# Side-chain changes in a minibinder against bacterial cytochrome c

A methionine sits among glutamate, lysine and arginine side chains on a helical surface of bacterial cytochrome c, an oily spot in charged surroundings. This protein was the target for a 74-residue helical minibinder.

Target sequence: MKQLFRLTALLAILMAGTTSNAEEDARQLVEMPPMMQQHMMSNMRDHLAAINEILINMANGELDQAAEIAESRLGMSSLDRHGASHMAGFMPQGMRQAGTGMHKAASRFALKAEEGDALAAYASLVEVTTACVTCHTGYRIR

Starting binder: DDSIFDAFAAFEFGDEGLTDEEHEEKMAIYEEKMLEGFAAYDEAWDSGEIERIKRAEKAALILIVKALRFRASR

This is the structural model for those sequences.
């Protein structure tokens, strides 16, 4: 009776342990008001659209246009447009650092793209998308 | 030291009458100033002082706009 109970309890612990490990989202949930959540999601869609337009222009050899898009929509010039100061109060430090890193990298890319060397511009663009990956692998808002 | 933000706002080179070499030399200085502005912005965030953060953000933006305008004048 006691040994059978111990074996049953051990088996249940093993089964529960295996199922719980396989299904958890490791990203940190960032809590924010629903209106801020909607604003953040809109900004993320705009960032993706901006990256696509940058790549279209680079593929067409329009590096000055790619630079303009990058600075206005992703760079430090975009902070007020996207309400970055309002959202920063809800962000963990690591998320904020990834976000400010992305905006700074986009401004550096804009300056690099205006130099007219497409390969150097692509290399600088990697810094922008690396910042995107850093934030998106560590954090979720829903 | 808040005087650094006023210095960033005042910083500017004229773009008229420059040789290509002079232009590239000054462009390198603009890039250094932009990186200094980014460092001041990061330090302002570490301070946690919201008004200092806002000033640093504005100063960094001014430097970026000036750098882009100067590059475009080549």
């Amino acid at each position: 009776m006691k040994q059978l109970f111990r074996l049953t309890a051990l088996l249940a612990i093993l089964m529960a342990g295996t199922t719980s490990n396989a299904e958890e989202d490791a990203r940190q949930l960032v809590e924010m008001p629903p209106m801020m959540q909607q604003h953040m999601m809109s900004n993320m869609r705009d960032h993706l659209a901006a990256i696509n337009e940058i790549l279209i222009n680079m593929a067409n050899g329009e590096l000055d246009q790619a630079a303009e898009i990058a600075e206005s929509r992703l760079g430090m010039s975009s902070l007020d447009r996207h309400g970055a100061s309002h959202m920063a109060g809800f962000m963990p430090q690591g998320m904020r650092q990834a976000g400010t890193g992305m905006h700074k990298a986009a401004s550096r890319f804009a300056l690099k793209a205006e130099e007219g060397d497409a390969l150097a511009a692509y290399a600088s663009l990697v810094e922008v998308t690396t910042a995107c990956v850093t934030c998106h692998t560590g954090y979720r808002i829903r | 030291d808040d005087s650094i933000f006023d210095a960033f706002a005042a910083f500017e080179f004229g773009d008229e009458g420059l040789t290509d070499e002079e232009h590239e030399e000054k462009m390198a200085i603009y890039e250094e100033k932009m990186l200094e502005g980014f460092a001041a912005y990061d330090e302002a965030w570490d301070s946690g002082e919201i008004e200092r953060i806002k000033r640093a953000e504005k100063a960094a933006l001014i430097l970026i706009v000036k750098a882009l305008r100067f590059r475009a004048s080549r």

That methionine is target M76. Each step below changed the binder and was compared with the working design, meaning the best one up to that point. All structures and binding effects here were computed, and only experiments could confirm them.

## Step 1: Y41D

Binder Y41, in helix 2, had no assignable contacts, because the starting design could not be placed reliably on the target. With Y41D, predicted affinity fell. The variant's placement was also uncertain, so contacts could not explain the loss.

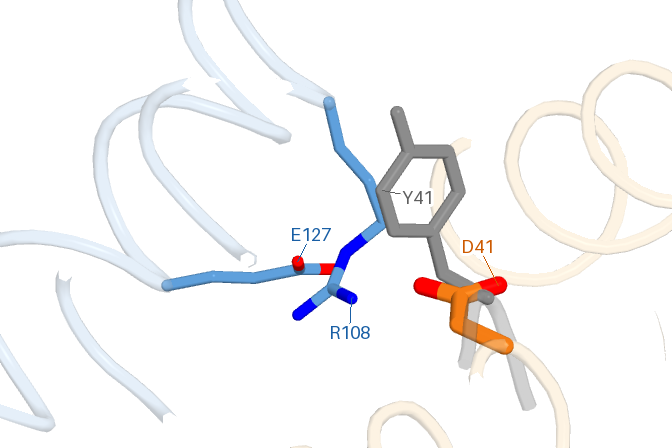
Y41D near target R108 and E127, with the old binder laid onto the new pose (old side chain gray, new one orange, target residues blue). Dashes in these pictures mark polar contacts in a single prediction; only those that persist from model to model count as bonds in the text.

## Step 2: E31F+R71P

Neither E31 in binder helix 2 nor R71 in helix 3 had a known partner. Per the model, E31F+R71P probably lowered affinity. No dependable pose emerged. Proline may have disturbed the end of helix 3, though the two changes were not separated.

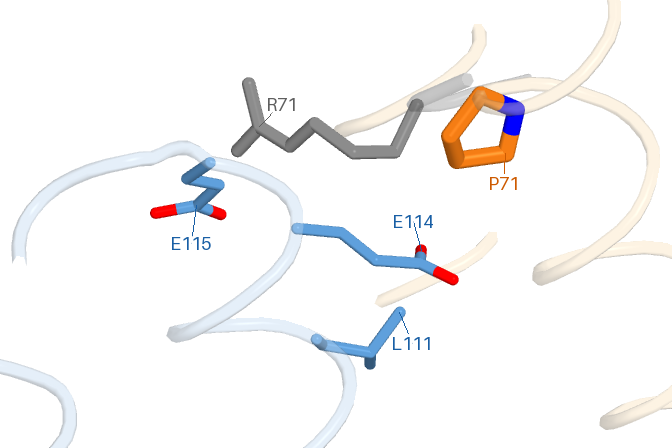
R71P with target L111, E114 and E115.

## Step 3: E57W

A bulky tryptophan replaced E57 in binder helix 3, whose contacts were undefined. The variant was predicted to bind less tightly than the working design. Its position on the target stayed unresolved, as did the cause.

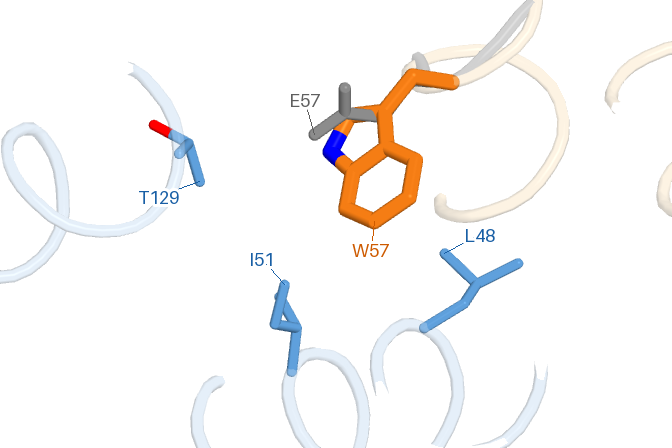
E57W near target L48, I51 and T129, with the old binder laid onto the new pose.

## Step 4: E57I+R74H

The same glutamate became isoleucine, and the binder's terminal R74, also without assigned contacts, became histidine. Computed affinity dropped. Again there was no trustworthy interface to interpret, although neither variant with a hydrophobic residue at position 57 had helped.

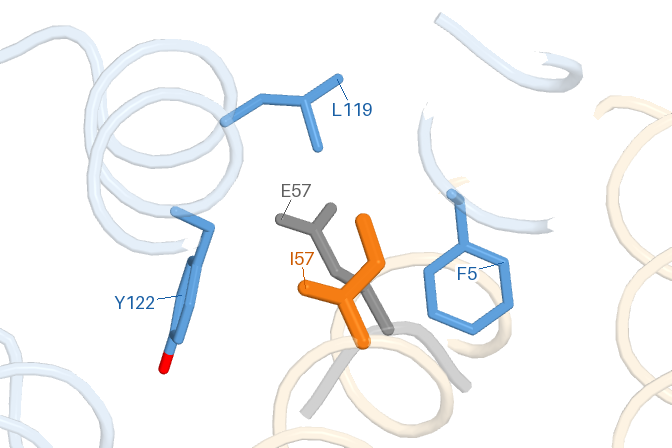
E57I near target F5, L119 and Y122, with the old binder laid onto the new pose.

## Step 5: M34R+F38W

Binder M34 and F38 lay a turn apart on helix 2, with no established partners. According to the model, M34R+F38W probably weakened binding. The pair added charge and bulk to a hydrophobic stretch, but without a settled pose neither could be blamed.

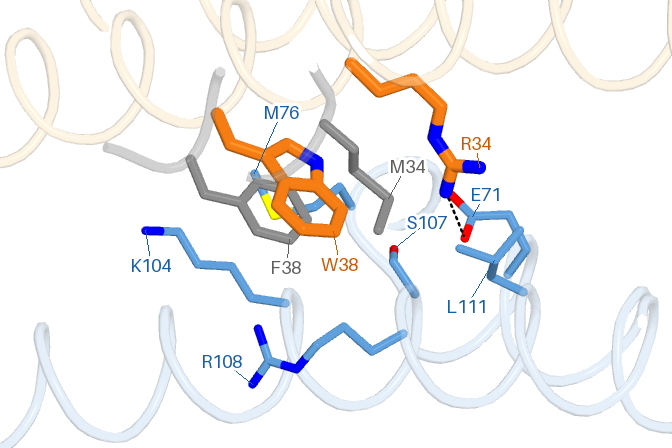
M34R and F38W with target E71, M76, K104, S107, R108 and L111.

## Step 6: F38R+R74D

Arginine replaced binder F38 and aspartate replaced R74, both still without defined contacts. This variant was expected to bind less tightly than the working design. It could not be placed with confidence either, and the starting sequence remained the working design.

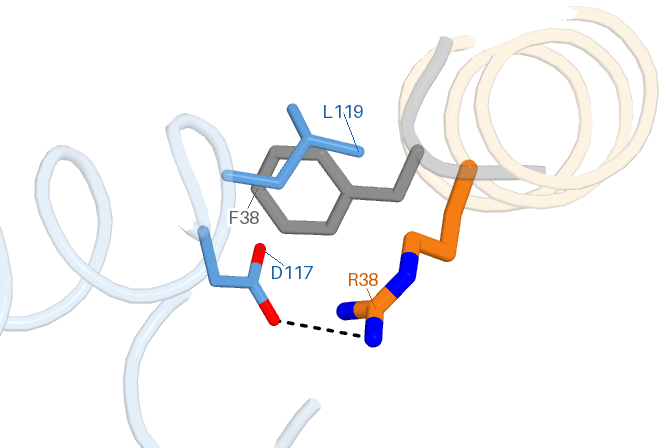
F38R near target D117 and L119, with the old binder laid onto the new pose.

## Step 7: L35E

L35 in binder helix 2, which had no identifiable partner, became glutamate. Predicted affinity rose sharply. The binder now adopted a well-defined pose, in which E35 lay against target R108 and formed a salt bridge with it. Pairing with that positive charge, which leucine cannot do, probably helped fix the helix in place. L35E was carried forward.

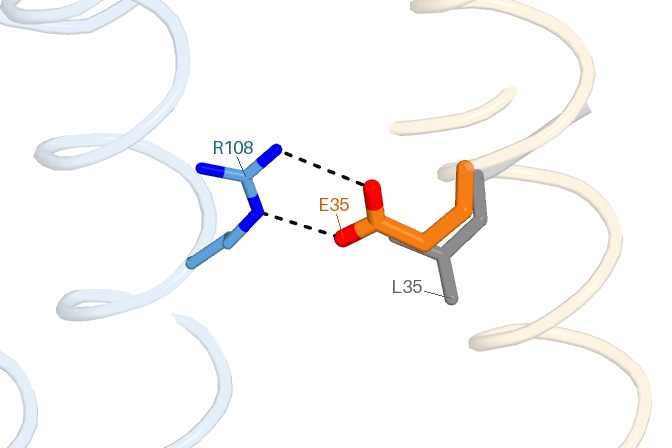
L35E with target R108.

## Step 8: F38Q+Y41V

On binder helix 2, F38 rested against target M76, K104 and R108, and Y41 against M76 and T100. Per the model, F38Q+Y41V probably lowered affinity a great deal. The pose became uncertain again. The two rings had likely covered the methionine and the nonpolar parts of its neighbours in a way that polar glutamine and short valine could not, though each change's share was unknown.

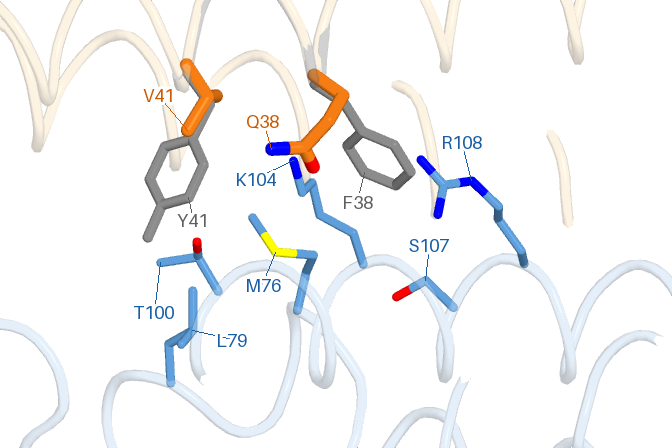
F38Q and Y41V with target M76, L79, T100, K104, S107 and R108, the variant laid onto the earlier design's pose.

## Step 9: E49D+V65R

Neither binder E49, in a loop, nor V65, in helix 3, touched the target consistently. The E49D+V65R variant was predicted to bind more tightly than the working design. D49 still made no lasting contact, R65 grazed target S77, and binder E35 kept its salt bridge to target R108 but lost its packing there. A long, positive side chain may have suited the acidic patch around target E68 and E71, but the contacts explained little and neither change was tested alone. Both were kept.

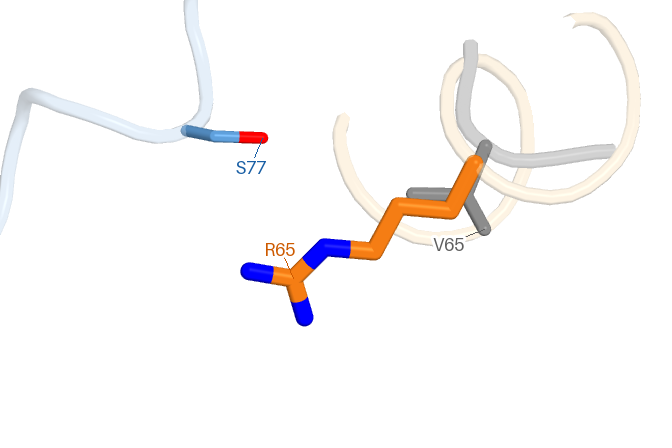
V65R with target S77.

## Step 10: M34F+E57D

Binder M34 leaned on target R108 and L111, while binder E57 lay against target L79, near the like charge of D80. With M34F+E57D, computed affinity fell steeply, and the binder lost its defined placement. A rigid ring may have fitted poorly where methionine could bend, or the shorter aspartate may have given up the L79 contact.

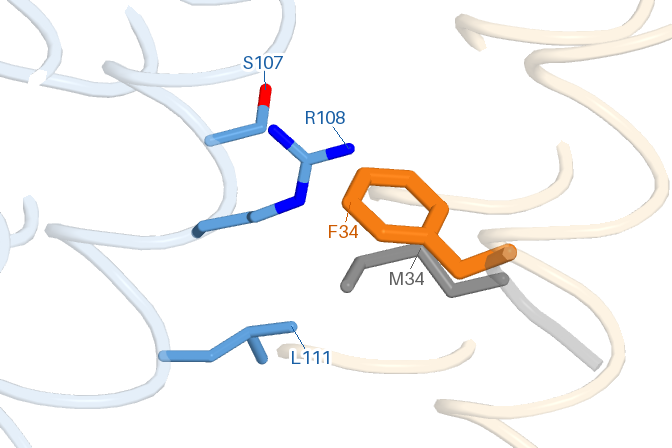
M34F with target S107, R108 and L111.

## Step 11: E31K+A67L

Binder E31 sat close to the negative charge of target E115, and A67 in helix 3 touched target L111. The model suggested that E31K+A67L left affinity about the same. K31 formed a salt bridge with E115, and L67 kept the L111 contact. Elsewhere, binder Y41 and D42 gained contacts while I64 and L68 lost some, so the effects may have cancelled. The pair was not adopted.

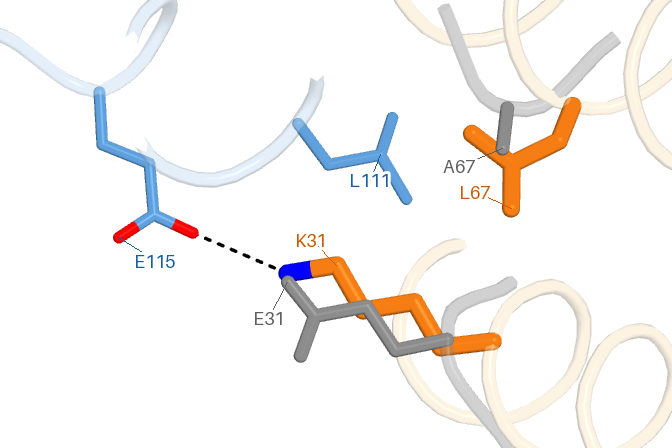
E31K and A67L with target L111 and E115.

## Step 12: F38D+R65E

Acidic residues replaced binder F38, which covered target M76, K104 and R108, and binder R65, which brushed target S77. The variant was predicted to bind far less tightly than the working design, and no reliable pose remained. Despite its basic neighbours, position 38 seemed to need nonpolar surface more than an opposite charge. Repulsion between E65 and the target's glutamates could also have contributed.

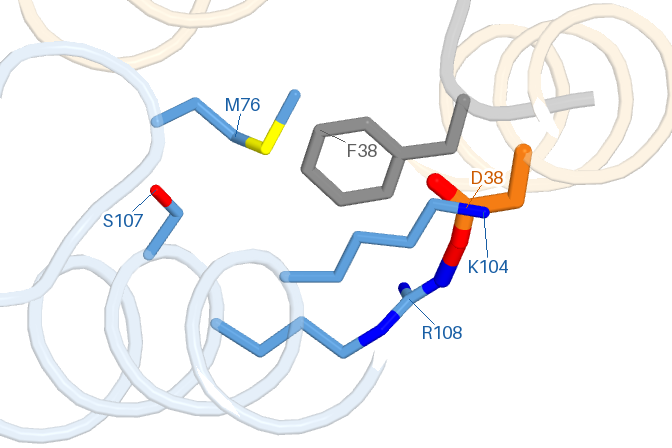
F38D with target M76, K104, S107 and R108.

## Step 13: F38H+D42Q

Binder F38 and D42, both on helix 2, shared target K104, the ring through packing and the aspartate through a salt bridge. With F38H+D42Q, modelled affinity dropped sharply. The binder's placement became unreliable. A smaller, more polar ring and the loss of a charge pair were both plausible causes.

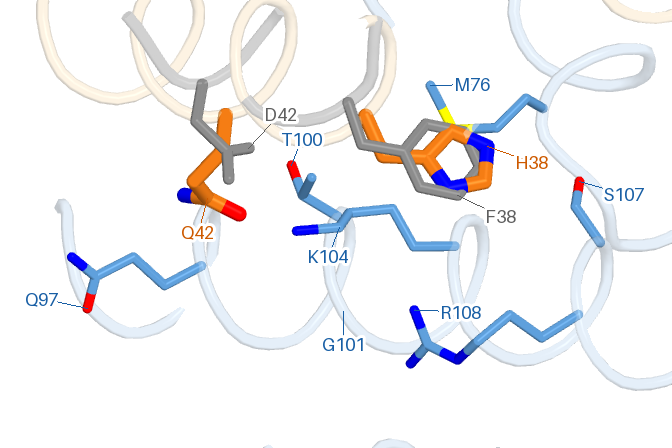
F38H and D42Q with target M76, Q97, T100, G101, K104, S107 and R108.

## Step 14: I64G+A72R

In binder helix 3, I64 nestled against target E71, M76 and S107, and A72 only just reached E114. Per the model, I64G+A72R probably reduced affinity. G64 retained only a faint contact with E71, whereas R72 lay along E114 and formed salt bridges with it and target E68. Binder M34, Y41 and A60 also gained contacts. These gains apparently failed to offset glycine, which removes packing surface and tends to loosen helices.

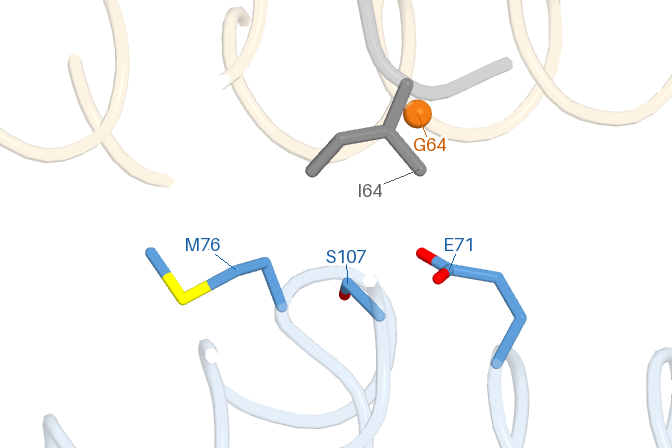
I64G with target E71, M76 and S107.

## Step 15: A72R

Binder A72, with its slight contact to target E114, was now changed alone. The variant was expected to bind about as tightly as the working design and was not kept. R72 again bridged to target E68 and E114, perhaps gaining little because water competes for exposed charges. This result pointed to I64G as the likely source of the previous loss.

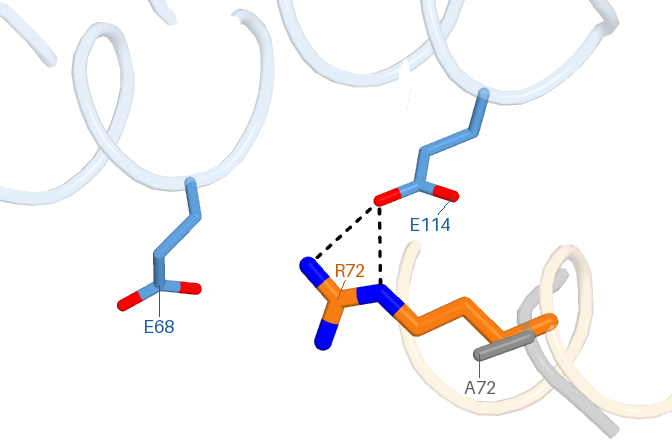
A72R with target E68 and E114.

## Step 16: M34L

Leucine replaced binder M34, which lay against target R108 and L111. Predicted affinity held steady. L34 only skimmed L111, and binder I64 lost target M76, but binder Y41 gained target L79 and K104, and W45 gained A84. The methionine's own packing thus appeared dispensable. The working design stayed as it was.

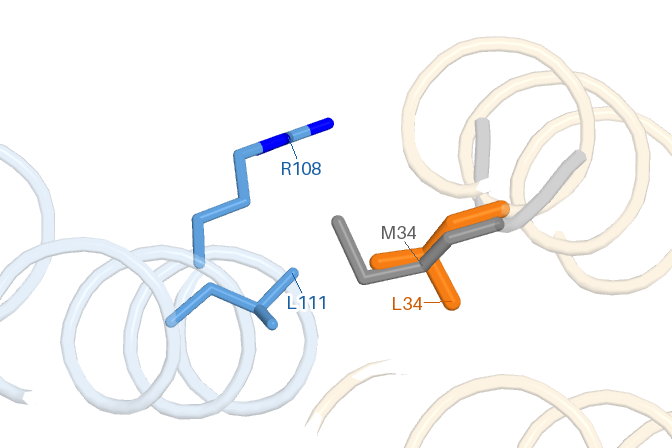
M34L with target R108 and L111.

## Step 17: I29E+F70Y

Binder I29 in helix 2 and F70 in helix 3 had no persistent target contacts. In the model, I29E+F70Y probably cost a great deal of affinity. The new residues did not engage the target either, yet binder M34 and A67 lost target L111 and I64 lost S107, while binder Y30, Y41 and W45 gained contacts. Altered packing between the binder's own helices was a possible cause, but the contacts did not establish one.

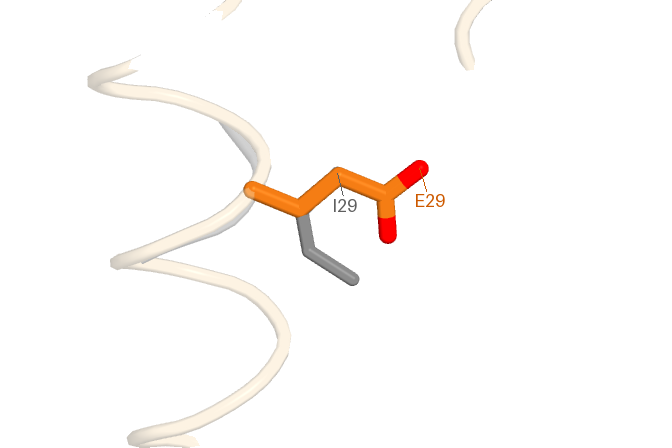
I29E, with no target residue close enough to be drawn.

## Step 18: M34I+L61A

Binder M34 contacted target R108 and L111, and L61 in helix 3 rested on target S77. The M34I+L61A variant was predicted to bind more tightly than the working design. I34 made only light contact with L111, while A61 reached both M76 and S77. Binder Y41 and W45 extended their packing, E57 was no longer close to target D80, and A67 lost L111.

The small alanine may have let helix 3 settle closer. M34L had produced several of the same shifts without benefit, which hinted at a role for L61A but did not isolate it. Both changes were kept.

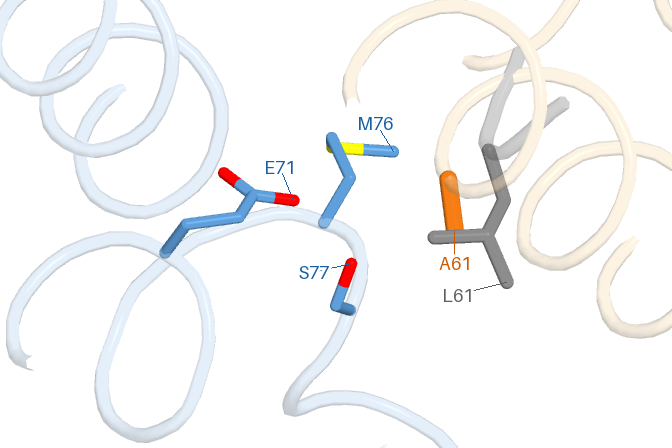
L61A with target E71, M76 and S77.

## M34I+L35E+E49D+L61A+V65R

The best design overall combined these changes. It had a confidently modelled interface and was predicted to bind far better than the start.

Final binder: DDSIFDAFAAFEFGDEGLTDEEHEEKMAIYEEKIEEGFAAYDEAWDSGDIERIKRAEKAAAILIRKALRFRASR

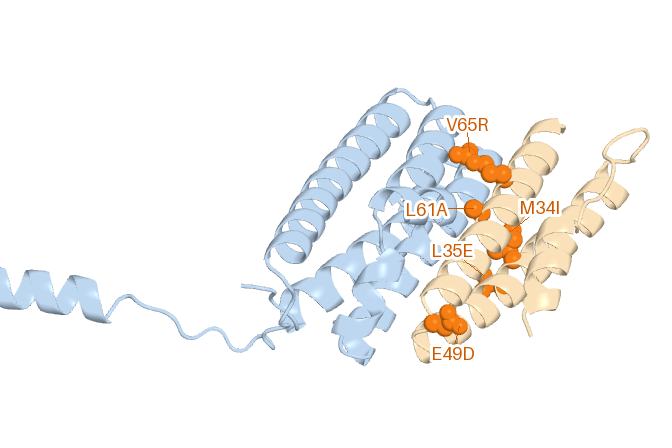
The whole final complex, with the target pale blue, the binder pale orange and side chains that differ from the start as orange spheres.

The predictions favored a nonpolar cover over target M76, supplied by aromatic F38 and Y41 on binder helix 2 and small A60 and A61 on helix 3. Binder W45 extended the packing across target A84, S85, A88, M91, R96 and T100. Binder I64 and L68 provided aliphatic bulk against target E71 and the stretch from S107 to L111. Position 34 accommodated methionine, leucine or isoleucine.

Around that core, the favored design matched the target's charges. Acidic binder residues E35, D42 and D46 met target R108, K104 and R96, respectively, while binder R65 and R71 paired with target E68 and E115. Glutamate at position 35 had the clearest support as a single change, whereas variants with extra salt bridges from positions 31 or 72 brought no predicted gain.

The predictions argued against polar or charged replacements for F38, glycine at 64, and phenylalanine or arginine at 34, although each was tried only alongside another change. They also favored leaving I29 and F70 as they were, even though neither steadily touched the target.